# Nanobody design against a Rhodospirillales cupin

The target is a cupin from a Rhodospirillales bacterium.

Target sequence: MIGDFNEIDIEGGWETPEGYPPTVGSKILSGGLDEANRTGRCTLLMRYLPGTDDPRVLSHDFFEEVWVLDGEMDWLDADGGIVQHIPKNSYVCRPPHVPHGPFRSKTGCLILVNFYYADEGE

Starting nanobody, numbered sequentially: QVQLQESGGGLVQPGGSLRLSCSASGSISSIYSVGWYRQALGKQRELVANIFSGGSITYIDSVKGRFTISRDNAKNMVYLQMNSLKPEDTAVYFCNAFKLEGYYSGSGTNYWGQGTQVTVSS

Here is the predicted structure of the unmutated complex.
Amino acid sequence: MIGDFNEIDIEGGWETPEGYPPTVGSKILSGGLDEANRTGRCTLLMRYLPGTDDPRVLSHDFFEEVWVLDGEMDWLDADGGIVQHIPKNSYVCRPPHVPHGPFRSKTGCLILVNFYYADEGE
Amino acid sequence: QVQLQESGGGLVQPGGSLRLSCSASGSISSIYSVGWYRQALGKQRELVANIFSGGSITYIDSVKGRFTISRDNAKNMVYLQMNSLKPEDTAVYFCNAFKLEGYYSGSGTNYWGQGTQVTVSS
Repeated sequence: MIGDFNEIDIEGGWETPEGYPPTVGSKILSGGLDEANRTGRCTLLMRYLPGTDDPRVLSHDFFEEVWVLDGEMDWLDADGGIVQHIPKNSYVCRPPHVPHGPFRSKTGCLILVNFYYADEGE
Repeated sequence: QVQLQESGGGLVQPGGSLRLSCSASGSISSIYSVGWYRQALGKQRELVANIFSGGSITYIDSVKGRFTISRDNAKNMVYLQMNSLKPEDTAVYFCNAFKLEGYYSGSGTNYWGQGTQVTVSS
């Protein structure tokens, strides 16, 4: 992956991340996090199949940047009401410890995700 | 502590139908989704269909329109009606349950049955 352009197969090879609903898949494009030592960075694709319903509210000690490459999702409140509709080309940078979720995706989506620990003002 | 038992597999001709059943027992009150996966010989296990507690349903494209997932919450059963079966549907079919772990923690556990063989051949 690093140093050369690679075609990515978005039709298969998806793996559900630990703790996620089975309709969510991910692929690591580059890097990795070492959460025990609070170091590293990771870039991955995540794919939500149409009808995905992830009720979890997540929080973590690293930065997360997300770009919606295709499709859409909704951010929900505790009662299932839509806080924000998130269409294609939406972007967010979440600093550490910012809660996020629940999310649903009626039509499915493909998102680019960057996780990292920032040492130098990132 | 979630125990899943599949039944209903067998040998069928192309174009035929089968109905798979899965019974769930044990600590089932926090199951958030139930579904069916399949694993063909020499291949990865793949999602076939999933139904979330709120009613949202996901199918993979290759079965859409031919397979129908349903559940009976009173009996703790989930079903997969498989119509217009094709040789490429030949696989071991596994029942899956995604159970939420802890309030607000945002984690879950996937439980699996032992599988039931479906063979589609002329």

All structures and binding outcomes here come from computation, not from measurement.

## The CDR loops and the target's proline-rich stretch

What follows from N96K, L100W and S107D in CDR3?

Result: The variant is predicted to weaken binding sharply. Binder Leu100 rests against target Pro55 in the baseline, while Asn96 and Ser107 are peripheral. Added bulk or charge may fit poorly, but no reliable pose emerges to show it.

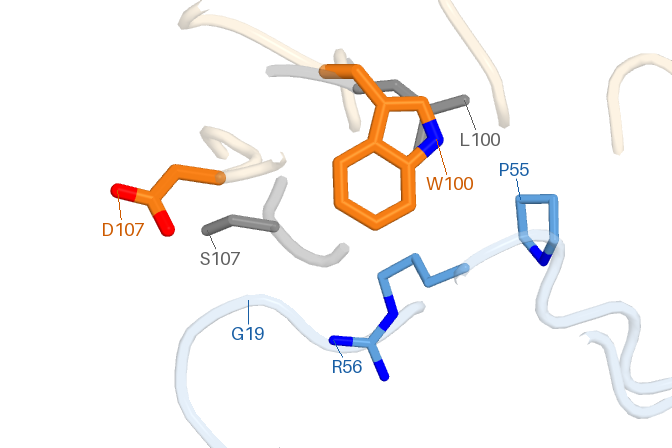
L100W and S107D overlaid on the earlier pose near target Gly19, Pro55 and Arg56, with old side chains gray, new ones orange and target residues blue. Throughout, dashed lines are the polar contacts of just the one model drawn; a bond that most other predictions lack is treated as absent in the text.

How do Y32D and S33T in CDR1 fare with G108T in CDR3?

Result: They are expected to reduce affinity greatly. Binder Tyr32 hydrogen-bonds to target Asp53, which aspartate could repel, and threonine may strain Gly108's backbone bond to target Gly19. The variant's placement is uncertain.

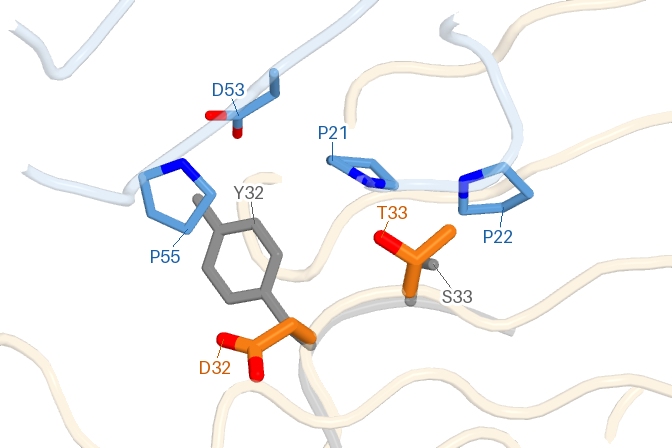
Y32D and S33T overlaid on the earlier pose near target Pro21, Pro22, Asp53 and Pro55.

What about S56R in CDR2 with G108P?

Result: This pair badly underperforms in silico, with no dependable pose. Binder Ser56 and Gly108 bond to the backbone at target Gly51 and Gly19, respectively. Proline lacks a backbone NH and might disrupt the latter link.

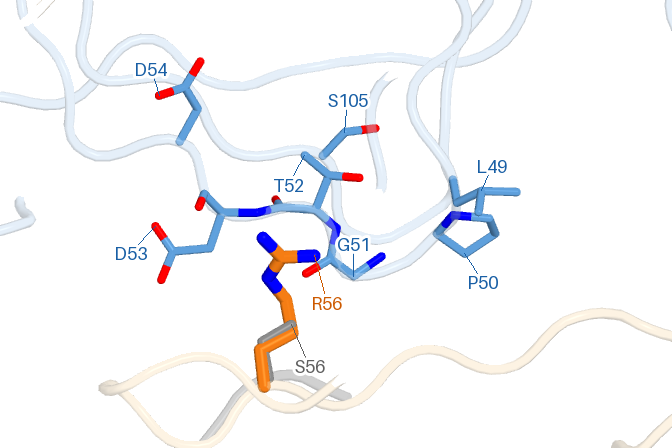
S56R overlaid on the earlier pose beside target Leu49 through Asp54.

What happens with F52W and I57E in CDR2, plus F98M?

Result: Predicted binding weakens steeply, and the pose is unresolved. Binder Phe52 and Phe98 both lean on target Pro21 in the baseline. Aromatic faces suit proline rings, so enlarging one and removing the other may spoil the fit.

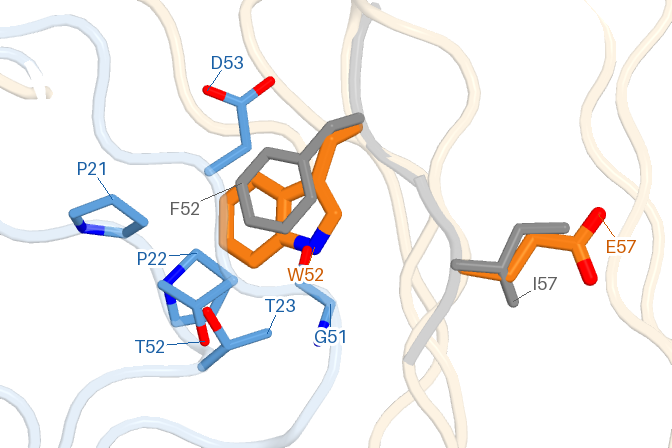
F52W and I57E overlaid on the earlier pose near target Pro21, Thr23 and Asp53.

How does the binder respond to N50Y, F52H and S107Y?

Result: A large drop in affinity is expected. Binder Asn50 and Phe52 share target Thr23, where tyrosine might crowd and histidine offers less nonpolar surface. Without a trustworthy pose, this remains conjecture.

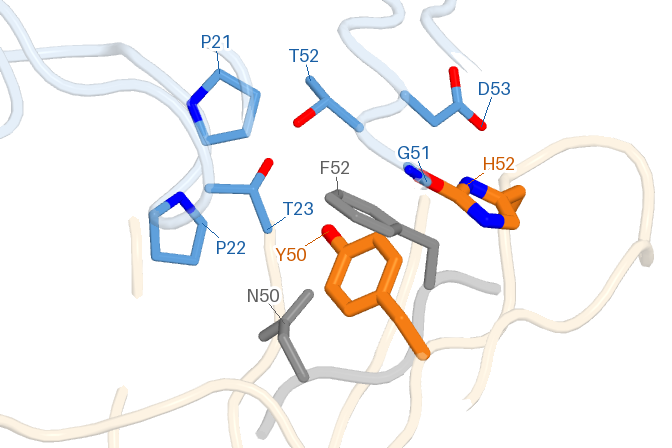
F52H and N50Y near target Pro21, Thr23 and Asp53.

And if Y32H, T58Y and F98L are combined?

Result: The variant falls far below the baseline in silico and cannot be placed reliably. The substitutions alter binder Tyr32's link to target Asp53, Thr58's bond to the target Pro50 backbone and Phe98's cover over target Gly19 through Pro22. Any could be responsible.

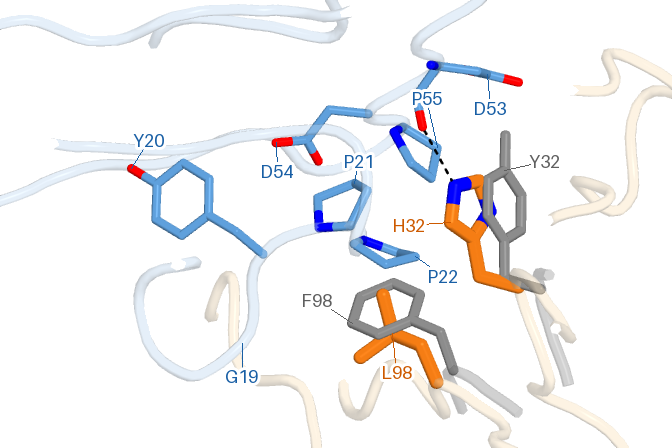
F98L and Y32H near target Gly19 through Pro22, Asp53 and Pro55.

What comes of S56R, F98Y and T109S?

Result: Together they are predicted to strengthen binding, and all three enter the baseline. Binder Arg56 trades serine's backbone bond for a salt bridge with target Asp53, despite the like charge of nearby target Arg104. Tyr98 keeps an aromatic ring against target Tyr20 and Pro21, reaches Pro55 and hydrogen-bonds to the Gly19 backbone. Binder Ser109 has no steady contact.

The pose shifts. Framework Gln44 reaches target Gly12 and Trp14, while binder Tyr37 loses its bond to target Pro22 and meets Thr23. Binder Asn50 leaves target Thr23, and Phe52 leaves Pro21. The new polar pairings plausibly help, though neither is isolated and S56R also appeared in a losing variant.

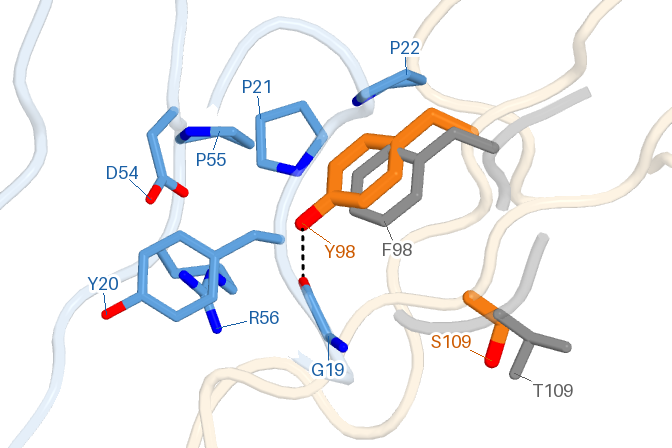
F98Y and T109S near target Gly19 through Pro22, Pro55 and Arg56.

## The end of CDR3 and the edge of CDR2

What do Y32H, S107T and N110R do?

Result: They are expected to reduce affinity substantially, leaving no credible pose. In the baseline, binder Asn110 hydrogen-bonds to the target Tyr20 backbone and sits against Pro22. Arginine may be too long here, although Tyr32 is also lost.

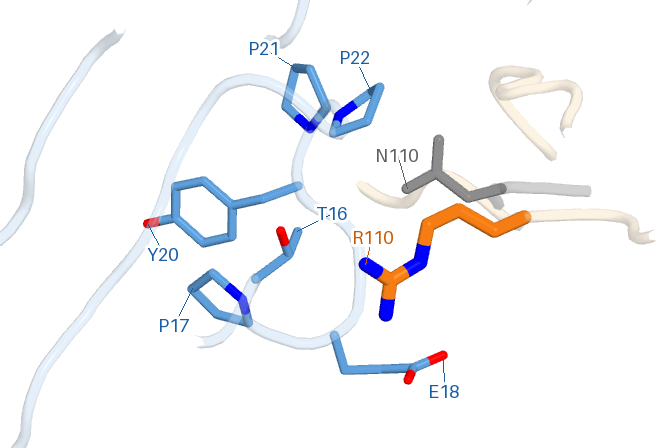
N110R near target Thr16, Glu18, Tyr20 and Pro22.

How does N96D fare with N110K?

Result: The pair strongly underperforms in silico, with an uncertain pose. Both replace neutral binder amides with charges beside target Pro22, whose nonpolar ring offers nothing to compensate them.

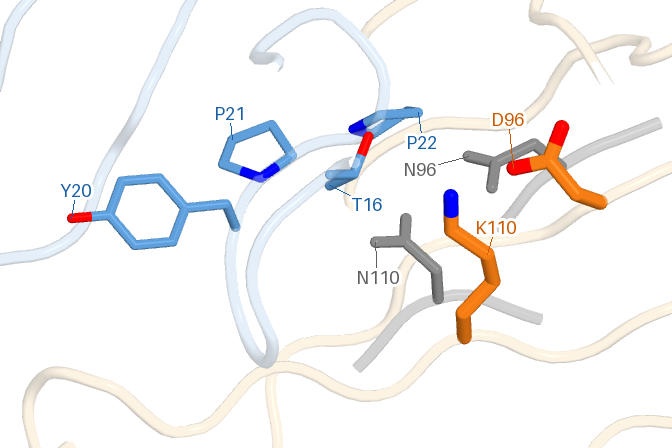
N110K and N96D near target Thr16, Tyr20 and Pro22.

What is the effect of I31M in CDR1 and T58Q in CDR2?

Result: They are expected to enhance affinity, and both are carried forward. Binder Thr58 only grazes target Gly51 in the baseline, whereas the longer glutamine hydrogen-bonds to its backbone. Binder Leu100 also gains contact with target Arg56. Position 31 has no steady contact before or after, making Gln58 the likelier contributor.

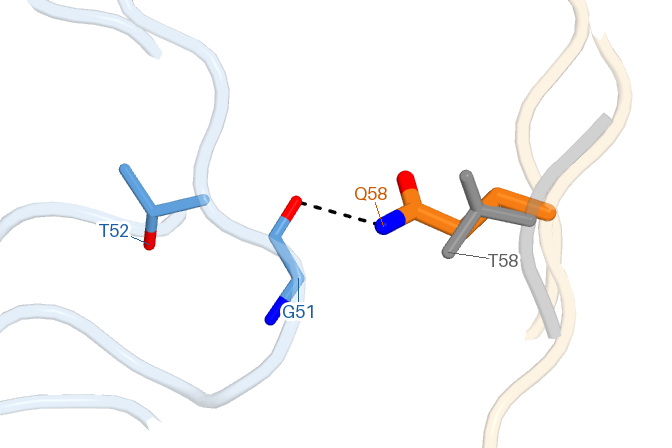
T58Q beside target Gly51 and Thr52.

What happens with R56G, Y104G and N110E?

Result: Binding is predicted to weaken greatly, and no firm pose emerges. The glycines remove binder Arg56's bridge to target Asp53 and Tyr104's ring against target Val57 and Pro99. Glutamate may also suit the target Tyr20 backbone poorly.

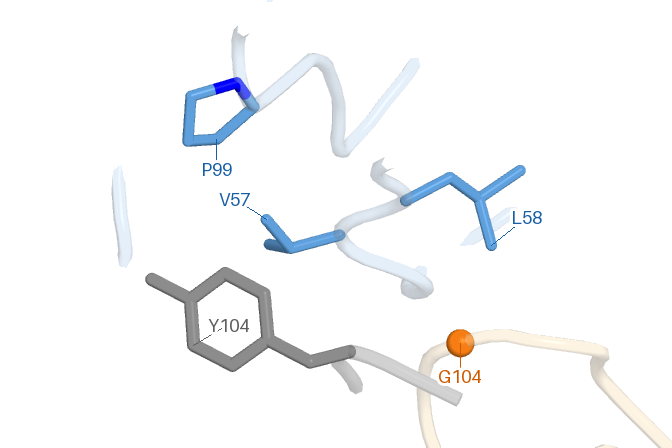
Y104G near target Val57, Leu58 and Pro99.

What about Q58K, L100V and N110D?

Result: Expected affinity falls sharply, with the placement unresolved. Binder Gln58 and Asn110 both bond to target backbone, and charged replacements may do this less well. Aspartate matches asparagine's size but cannot donate a side-chain hydrogen bond. Valine shortens the reach toward target Pro55.

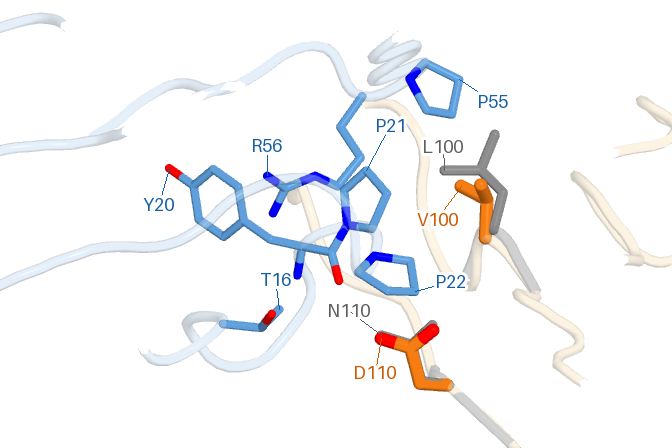
L100V and N110D overlaid on the earlier pose near target Tyr20, Pro22, Pro55 and Arg56.

## The surface from target Asp53 to Val57

How do Y32E, F52H and Y103T perform?

Result: They trail the baseline by a wide margin in silico. Binder Glu32 still meets target Pro55 but loses tyrosine's bond to Asp53, which it may repel. Binder His52 keeps contact with target Asp53, while Thr103 only brushes target Val57.

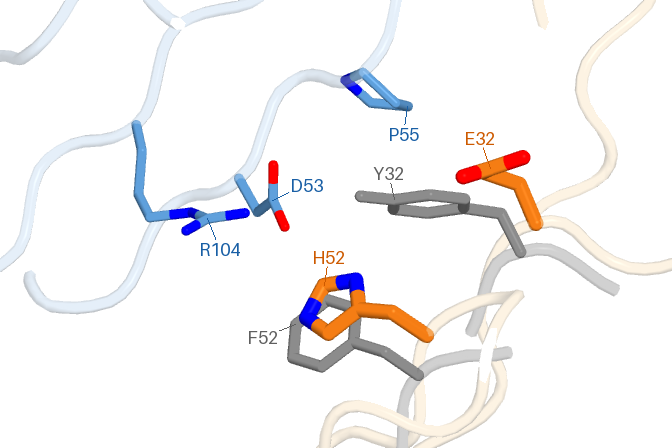
Y32E and F52H near target Asp53, Pro55 and Arg104.

What follows from Y32M with Y103V?

Result: A major loss of affinity is expected, and the pose is unreliable. Methionine cannot reproduce binder Tyr32's hydroxyl bond to target Asp53, and valine offers target Val57 less surface than Tyr103.

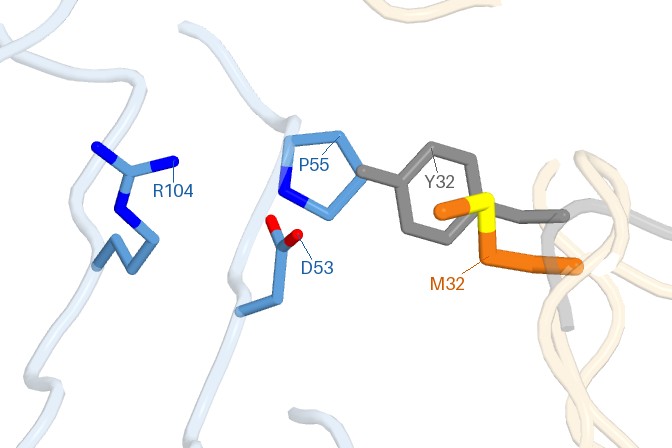
Y32M near target Asp53, Pro55 and Arg104.

And F52V with Y104M?

Result: The pair is predicted to weaken binding considerably. Binder Val52 scarcely reaches target Asp53, and Met104 skims target Val57 and Leu58 without holding Pro99. Binder Tyr32 loses packing against target Asp53, and Gly106 its bond to target Arg56. New contacts from binder Asn96 and Tyr98 to target Pro22 apparently cannot compensate.

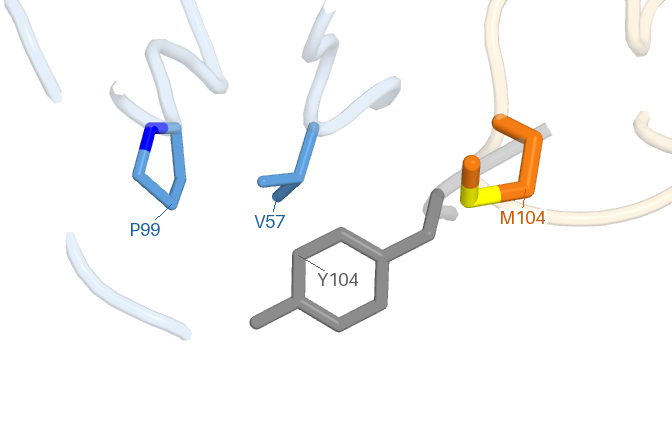
Y104M near target Val57 and Pro99.

## CDR3 and its neighbors

What does N96S do alongside N110Y?

Result: The variant underperforms heavily in silico, without a settled pose. Binder Asn96 is marginal, so losing Asn110's compact amide at the target Tyr20 backbone is the likelier cause.

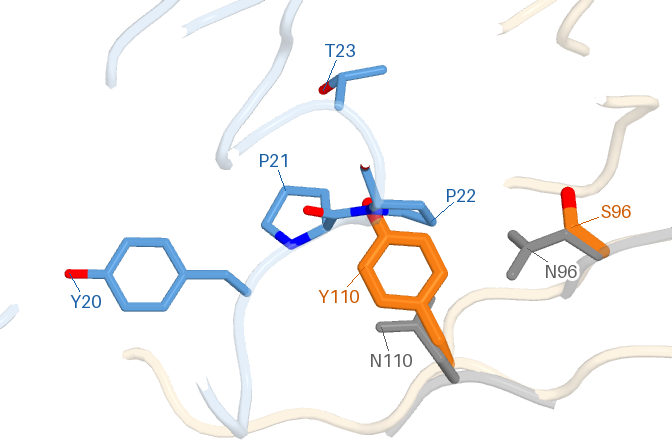
N110Y and N96S overlaid on the earlier pose near target Tyr20 through Thr23.

How do Y32L, F52L and Y104F fare?

Result: Predicted binding is far weaker, and the placement is doubtful. The leucines remove binder rings beside target Asp53, along with Tyr32's hydrogen bond. Phe104 retains a ring that could face target Val57, making it chemically the mildest substitution.

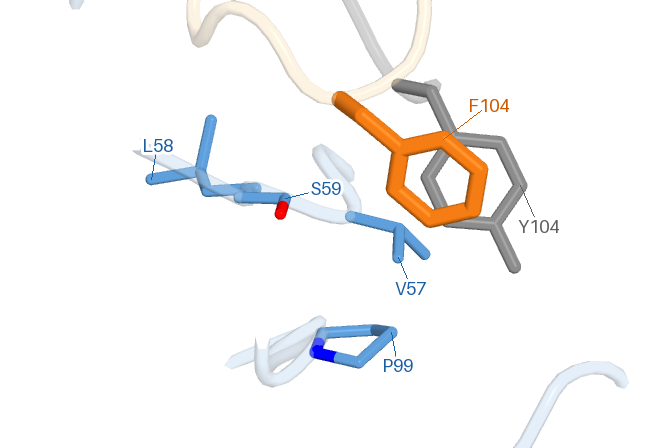
Y104F near target Val57, Leu58, Ser59 and Pro99.

What comes of L100V, Y103E and G108P?

Result: They are expected to enhance affinity, and all are kept. Binder Val100 draws back from target Pro55 and Arg56, Glu103 leaves target Val57, and Pro108 lightly touches target Glu18. Binder Gly106 loses its bond to target Arg56, and Tyr37 leaves target Thr23. In exchange, binder Ser109 forms a backbone hydrogen bond to target Glu18 and joins Tyr98 against Gly19.

Proline may stiffen CDR3 in a useful shape. Unlike in the earlier G108P variant, the baseline's Gly108 has no bond to target Gly19 left to lose. L100V also appeared in a losing variant, so context seems important and no substitution earns sole credit.

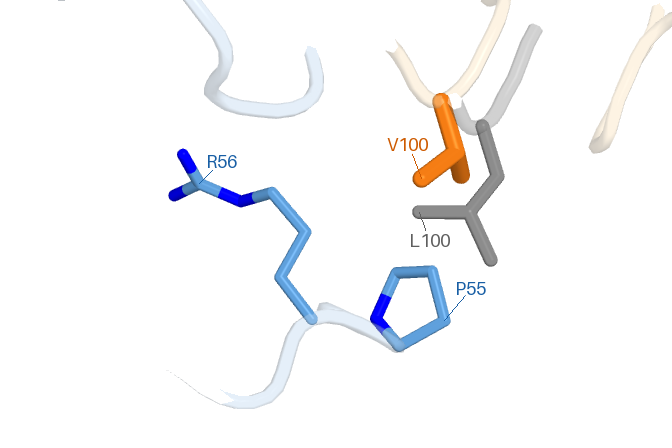
L100V beside target Pro55 and Arg56.

## What this target wants

The best design carries I31M, S56R, T58Q, F98Y, L100V, Y103E, G108P and T109S. It has a confidently modelled interface and far outperforms the starting nanobody in silico.

Final sequence: QVQLQESGGGLVQPGGSLRLSCSASGSISSMYSVGWYRQALGKQRELVANIFSGGRIQYIDSVKGRFTISRDNAKNMVYLQMNSLKPEDTAVYFCNAYKVEGEYSGSPSNYWGQGTQVTVSS

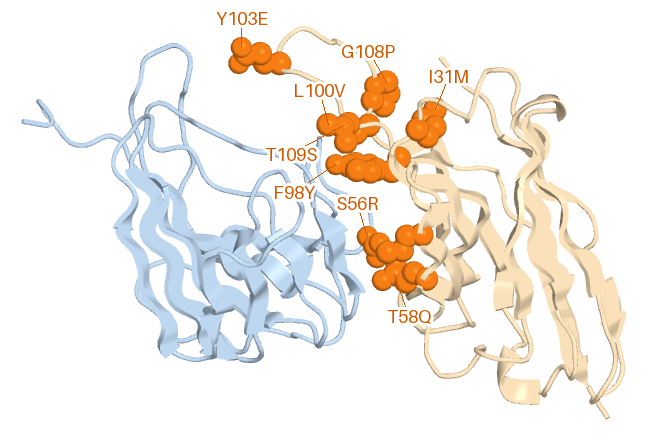
The final complex, with the target pale blue, the binder pale orange and side chains that differ from the start as orange spheres.

Around target Asp53, the predictions favor a hydrogen-bonding aromatic at binder position 32, phenylalanine at 52 and arginine at 56, with Gln58 reaching the target Gly51 backbone.

Along target Glu18 through Pro22, they favor aromatic packing combined with backbone hydrogen bonds, supplied by binder Tyr98, Ser109's main chain and the small, neutral Asn110. The framework completes the interface, with Tyr37 and Trp112 against target Pro22, Leu47 against Thr23, and Gln44 against Gly12 and Trp14.

The predictions argue against replacing binder Tyr32, Phe52 or Tyr104, and against charge or bulk at 110, while positions 100 and 103 can give up packing. These preferences are inferences, since every variant combines substitutions.